# Fitting a nanobody to a sigma factor domain

A phenylalanine sits among aliphatic side chains on the helical surface of the target, a Sphingomonadaceae protein containing an RNA polymerase sigma factor 70 region 4 type 2 domain.

Target sequence: MTGIDEDPDRIRAAVAALPEPMRSVFRLHSADGLDYPTIGNRLGISVCEVERQLAAAIVEIGRTLSNAPDG

Starting nanobody: QLQLVESGGGLVQPGGSLRLSCEASGFTLSQAFMGWYRQAPGKQRELVAFIASSGVTNYADSVKGRFTISRDNAKNTVYLQMNSLRPEDTAIYYCAKFFWPGSNGRLNFYAYWGKGTPVTVSS

Structures and outcomes here are all computed, not measured in an assay. Numbering is sequential along each chain, rather than by an antibody scheme, and residues belong to the nanobody unless marked as the target's. Each mutant is compared with the parent, the best design so far.

## N104→W

N104, in the CDR3 loop, forms a backbone hydrogen bond with target A31. The N104→W mutant is predicted to bind far less strongly. No reliable complex emerges; tryptophan may disturb the turn that presents this backbone.

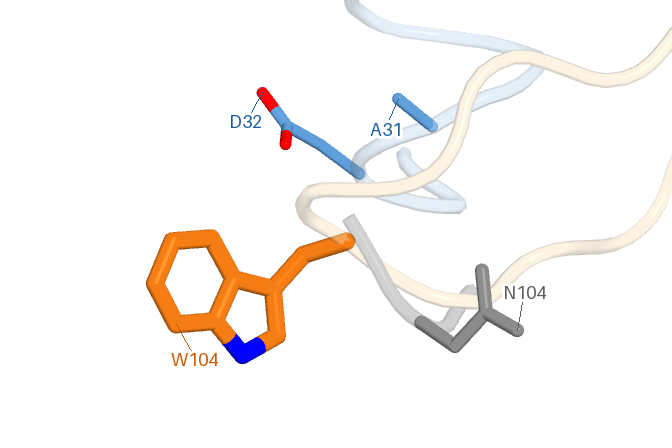
N104→W beside target A31 and D32, with the old side chain gray, the new one orange and target residues blue. Only one of the repeated predictions is pictured each time, with dashes for its possible hydrogen bonds; a bond that most other predictions lack is treated as absent in the text.

## F33→S, N58→Y and F109→L

F33 in CDR1 grazes target L54 and I58, N58 in CDR2 hydrogen-bonds to target R63, and F109 in CDR3 nestles among target I11, F26, I58, I61 and L65. Under these changes, predicted binding is far worse. The pose is uncertain, but losing two aromatic rings may leave hydrophobic surface uncovered.

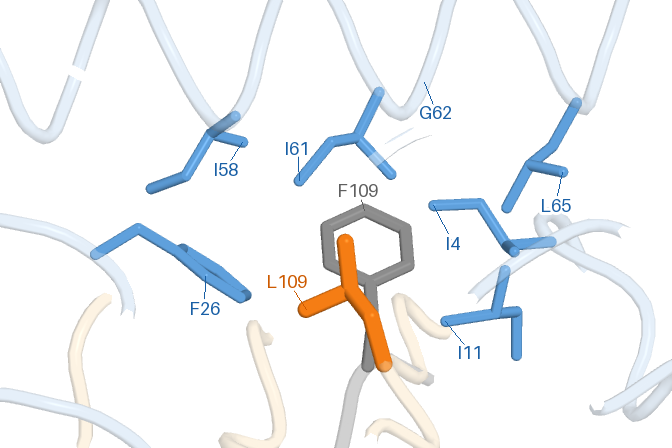
F109→L among target I11, F26, I58, I61 and L65.

## F33→V, F50→L and N58→M

F33 lightly touches target I58, F50 in CDR2 covers target I58 and V59, and N58 also meets that valine. In the model, this mutant looks like a much worse binder than the parent. It cannot be placed reliably, and no single change can be blamed.

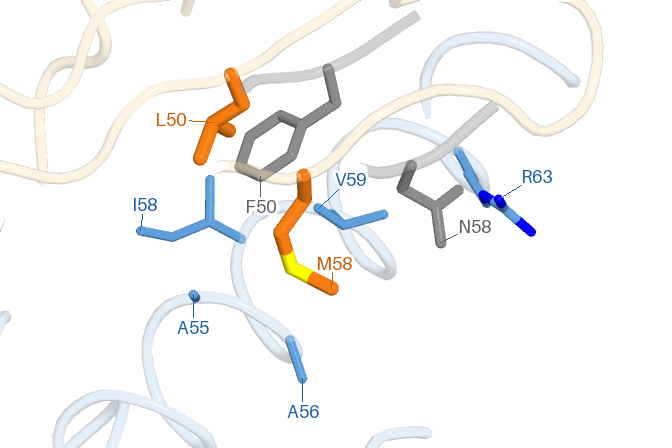
N58→M and F50→L near target I58, V59 and R63.

## W100→F

W100 in CDR3 lies against target F26, H29, S30, L54 and I58, hydrogen-bonding to the histidine. The computed verdict on W100→F is unfavorable. The complex becomes uncertain, which suggests that a smaller ring cannot replace the broad indole.

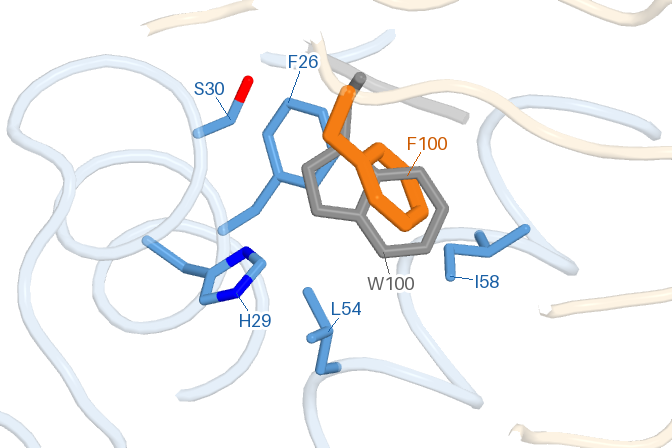
W100→F beside target F26, H29 and I58.

## F109→L, Y110→R and A111→T

F109 occupies the hydrophobic patch around target F26, while Y110 and A111 skim target I4 in the N-terminal tail. This mutant is expected to bind less strongly. Without a dependable pose, the cause remains open.

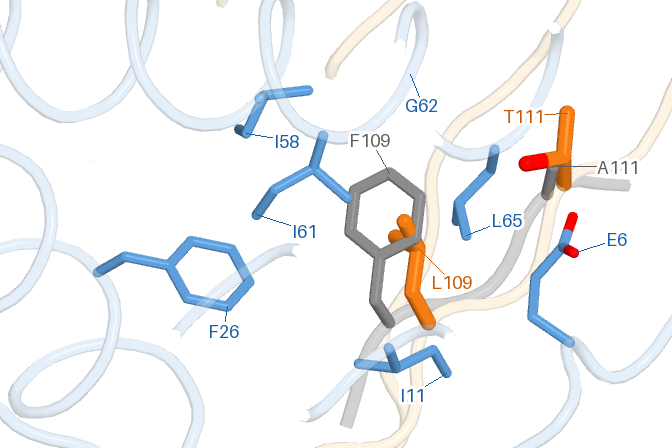
F109→L and A111→T near target E6, I11 and F26.

## L107→I

L107 in CDR3 rests on target R12, V15, F26 and R27. Under L107→I, predicted binding is better, and this mutant becomes the parent.

Isoleucine exchanges target R12 for target A31. Elsewhere, Y37 gains a hydrogen bond to the backbone of target G62 and S54 meets target E51, while N108 loses its bond to target S30. Since the two side chains are isomers, the benefit probably comes from shape.

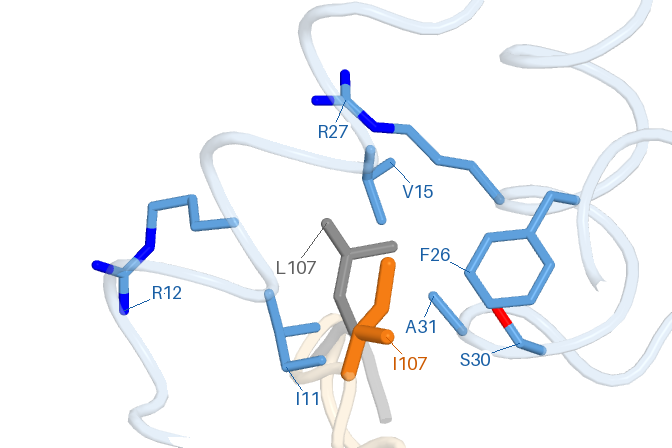
L107→I among target V15, F26, R27 and A31.

## V56→E, N58→M and W100→Y

V56 touches target A55, N58 touches target V59, and W100 spans target F26, H29, S30 and I58. The modelled mutant looks like a far worse binder than the parent. Its placement is unresolved; a charge beside the alanine and a smaller ring could both contribute.

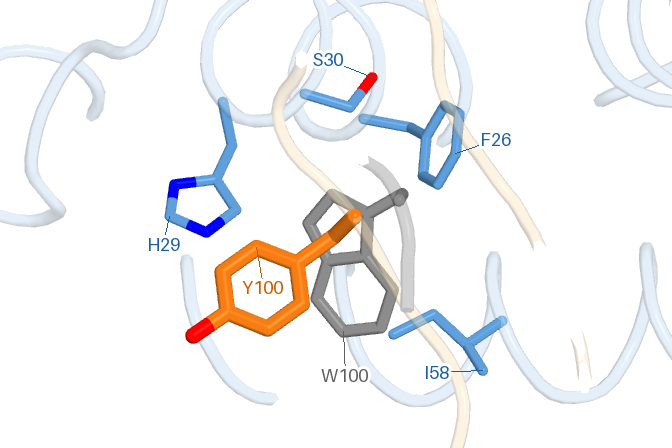
W100→Y beside target F26, H29, S30 and I58.

## G105→I, R106→L and Y112→S

G105 and R106 graze target A31, and Y112 lies on target M1 and T2. The prediction for these changes is strongly unfavorable. No convincing pose remains, perhaps because isoleucine restricts the loop or serine covers too little of the target's tail.

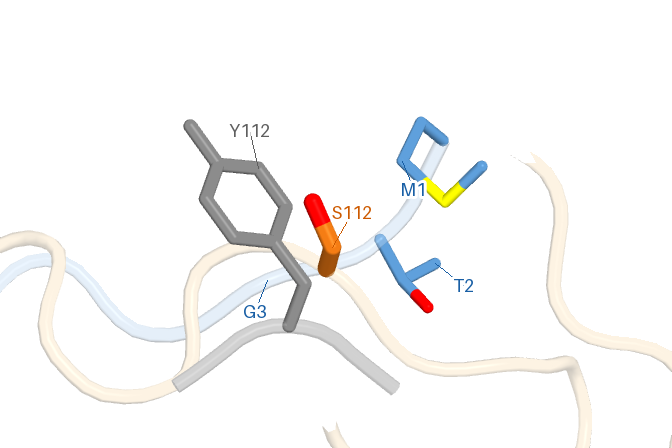
Y112→S, overlaid on the parent's pose, near target M1, T2 and G3.

## S53→F, N58→R, F98→L and W100→F

S53 brushes target Y36, N58 meets target V59, and F98 and W100 share target I58. This mutant is predicted to bind much less strongly. Its pose is uncertain. W100→F, already unfavorable alone, plausibly accounts for part of the loss.

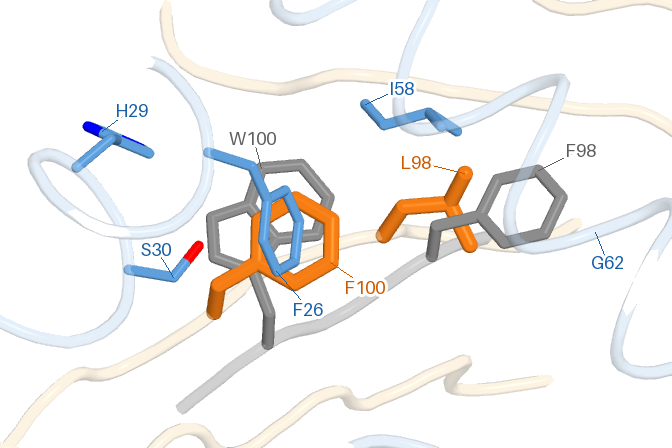
W100→F and F98→L near target F26, H29 and I58.

## N58→D, W100→F, G102→P and F109→L

N58 contacts target V59, G102 skims target S30, and both W100 and F109 press on target F26 and I58. Under these changes, computed binding is far worse. No trustworthy complex results, and shrinking both aromatic residues may underfill their shared patch.

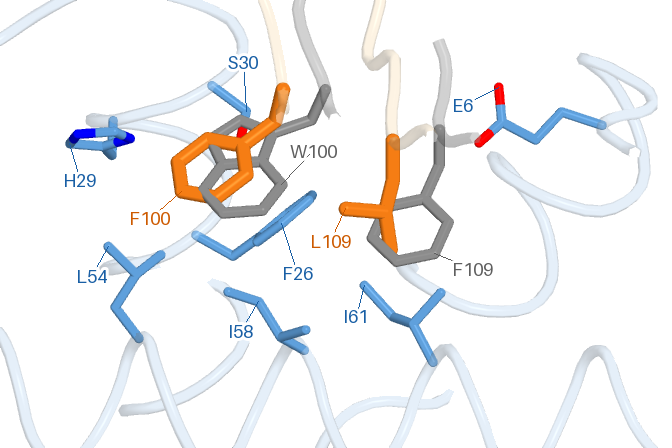
F109→L and W100→F near target F26, I58 and I61.

## F33→W, G105→R, A111→S and Y112→F

F33 rests on target L54 and I58, and Y112 on target M1 and T2. G105 grazes target A31, and A111 target G3 and L65. In the prediction, this mutant looks like a worse binder than the parent.

W33 adds a hydrogen bond to target Y36, but the pose shifts, separating Y37 from target G62 and V56 from target A55. The local gain may not repay the rearrangement.

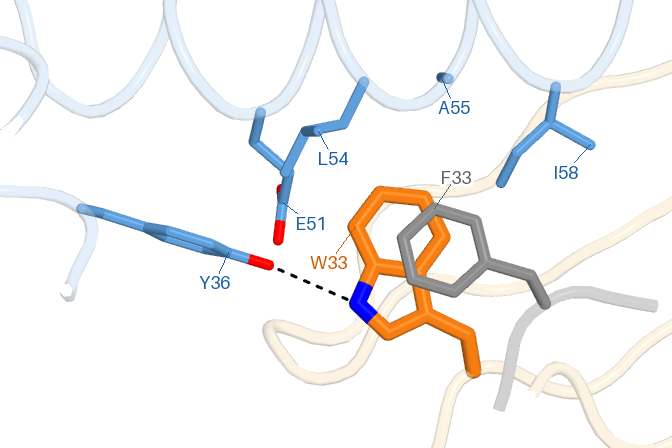
F33→W among target Y36, E51, L54, A55 and I58.

## N108→H, F109→L, Y110→R and A111→I

N108 has no stable partner, F109 fills the patch around target F26, Y110 touches target D5, and A111 skims target G3. The computed verdict is unfavorable.

R110 forms a salt bridge with target D5, and I111 a backbone hydrogen bond with target I4. However, L109 keeps only target I11 and I61, and the lost packing may outweigh those gains.

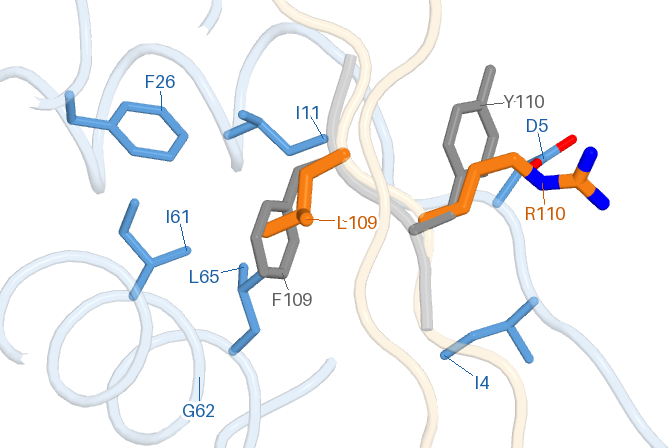
F109→L and Y110→R near target D5, I11, F26 and I61.

## F50→V, P101→Y, G102→P and A111→T

F50 covers target A55, I58 and V59. P101 has no steady partner, G102 brushes target S30, and A111 brushes target G3 and L65. This mutant is predicted to bind more strongly, and all four changes carry forward.

V50 keeps the same partners, while F33 gains target Y36, E51 and A55 and Y37 loses its bond to target G62. A smaller side chain and a stiffer loop may reseat the nanobody, though their contributions cannot be separated.

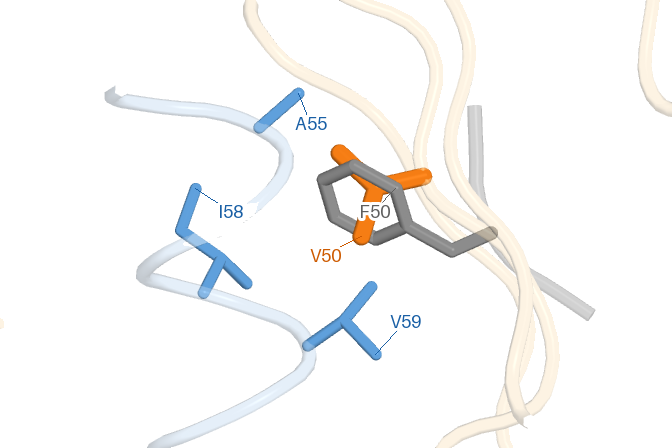
F50→V against target A55, I58 and V59.

## V50→F, A52→K, S54→Y and F98→L

V50 and F98 share target I58, while A52 touches target E51 and S54 hydrogen-bonds to it. Under these changes, modelled binding is far worse. The arrangement is unresolved, but three larger side chains could crowd CDR2 against the target helix.

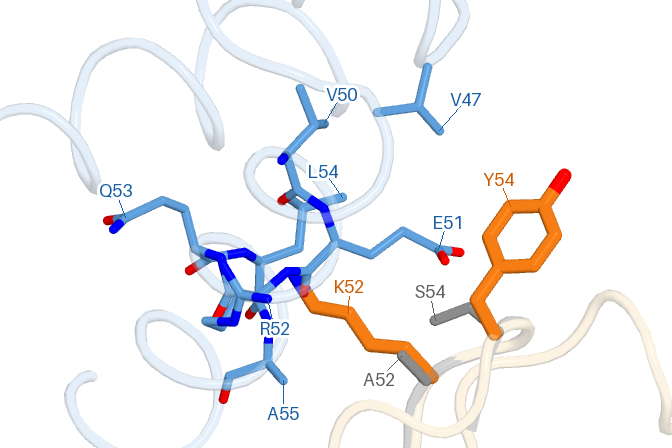
S54→Y and A52→K, overlaid on the parent's pose, near target E51, L54 and A55.

## S54→R, V56→T and P102→L

S54 hydrogen-bonds to target E51, V56 leans on target R52, and P102 lacks a consistent contact. The computed mutant looks like a much worse binder than the parent. No reliable pose emerges. Although arginine complements glutamate in charge, it may be too long to replace serine here.

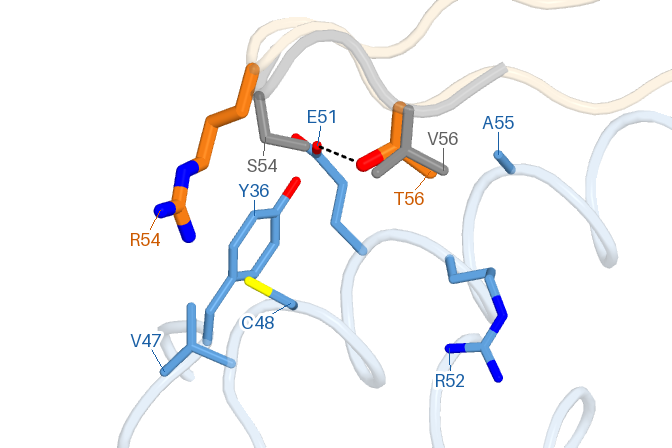
V56→T and S54→R near target E51, R52 and A55.

## A52→L, F109→L and Y112→F

A52 touches target E51, F109 meets target F26 and I58, and Y112 covers target T2 and G3. The prediction is favorable, and this mutant becomes the parent.

L52 reaches target L54 and A55, a plausible hydrophobic match, and F112 meets target M1. L109 lies against target E6 and I11, making a backbone hydrogen bond with the glutamate, which also forms a salt bridge with framework R45. Earlier mutants containing F109→L all lose ground, so its effect may depend on context, or its companions may compensate.

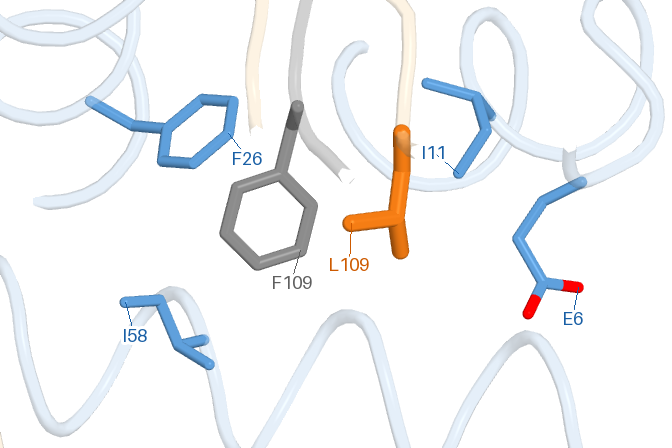
F109→L among target E6, I11, F26 and I58.

## L52→D, S54→Y and N58→T

L52 covers target L54 and A55, S54 bonds to target E51, and N58 lies along target A55, A56 and V59. This mutant is expected to bind far less strongly. Its pose is uncertain, but aspartate would put negative charge on a nonpolar patch beside a glutamate.

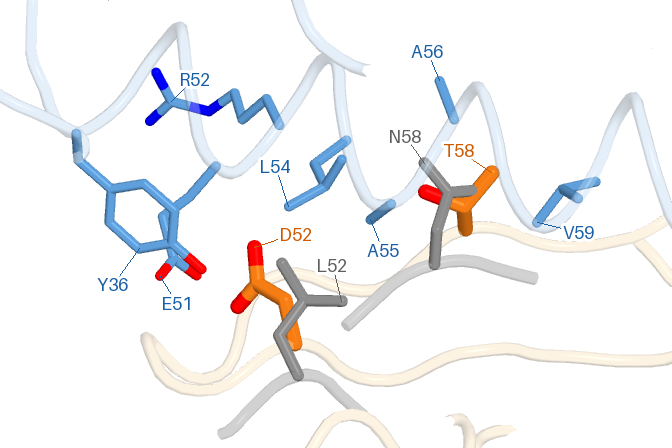
L52→D and N58→T near target E51, L54, A55 and V59.

## T57→F, I107→W and L109→V

T57 grazes target A55, I107 contacts target F26, R27 and A31, and L109 holds target E6 and I11. Under these changes, predicted binding is far worse.

The new residues keep those partners, and W107 adds target V15. Yet W100 loses target I11 and I61, suggesting that added bulk nearby may displace it.

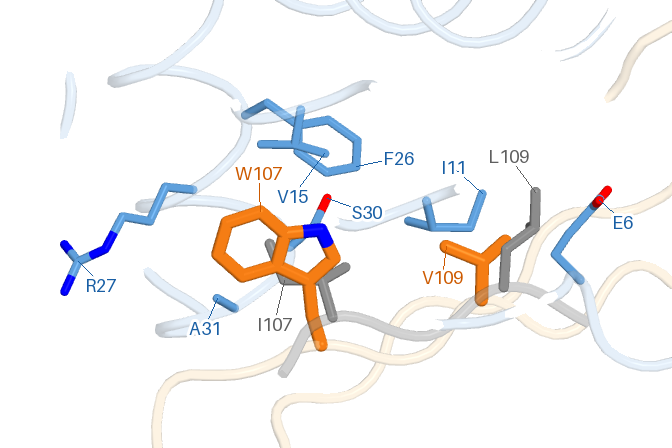
I107→W and L109→V near target E6, I11, V15 and F26.

## T28→L, T57→P and Y110→R

T28 has no lasting contact, T57 skims target A55, and Y110 lies along target G3, I4 and D5, hydrogen-bonding to the glycine backbone. The modelled mutant looks like a better binder than the parent, and its changes are kept.

R110 forms a salt bridge with target D5, while L28 and P57 add no contacts. Charge pairing is a plausible explanation, although Y110→R is never tested alone and also appears in two unfavorable combinations.

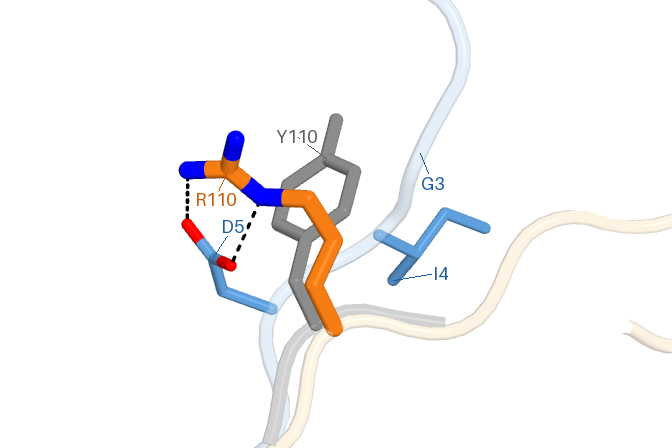
Y110→R beside target G3, I4 and D5.

## What this target wants from a binder

The best design combines T28→L, F50→V, A52→L, T57→P, P101→Y, G102→P, L107→I, F109→L, Y110→R, A111→T and Y112→F. It is predicted to bind far better than the start, with a confidently modelled interface.

Final sequence: QLQLVESGGGLVQPGGSLRLSCEASGFLLSQAFMGWYRQAPGKQRELVAVILSSGVPNYADSVKGRFTISRDNAKNTVYLQMNSLRPEDTAIYYCAKFFWYPSNGRINLRTFWGKGTPVTVSS

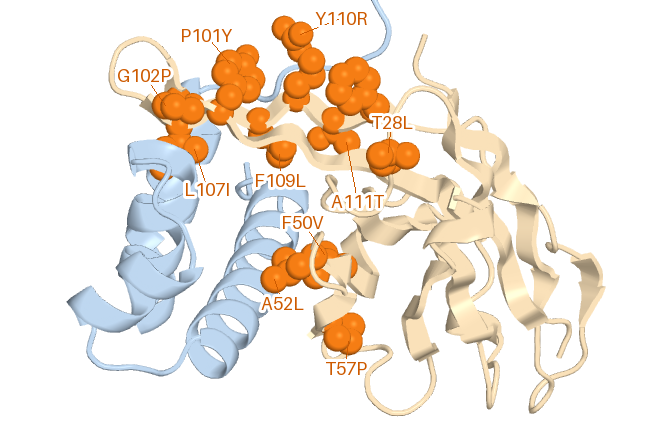
The final complex, with the target pale blue, the binder pale orange and side chains that differ from the start as orange spheres.

The predictions favor a closely fitted hydrophobic center, with tryptophan at 100 and isoleucine at 107 against target I11 and F26. Both preferences have support from single changes.

The remaining preferences are inferred from combinations. Along the helix bearing target L54, A55, I58 and V59, the models favor aromatic F33, compact V50, nonpolar L52 and a retained N58, with small, polar S54 bonding to target E51. Along the target's acidic tail, they favor backbone pairing by L109 and T111 and a positive charge at 110.

The predictions argue against smaller rings at 100 and tryptophan at 104 and, less directly, against charge at 52 or bulk at 54 and 107. They favor added contacts mainly when the central packing is preserved.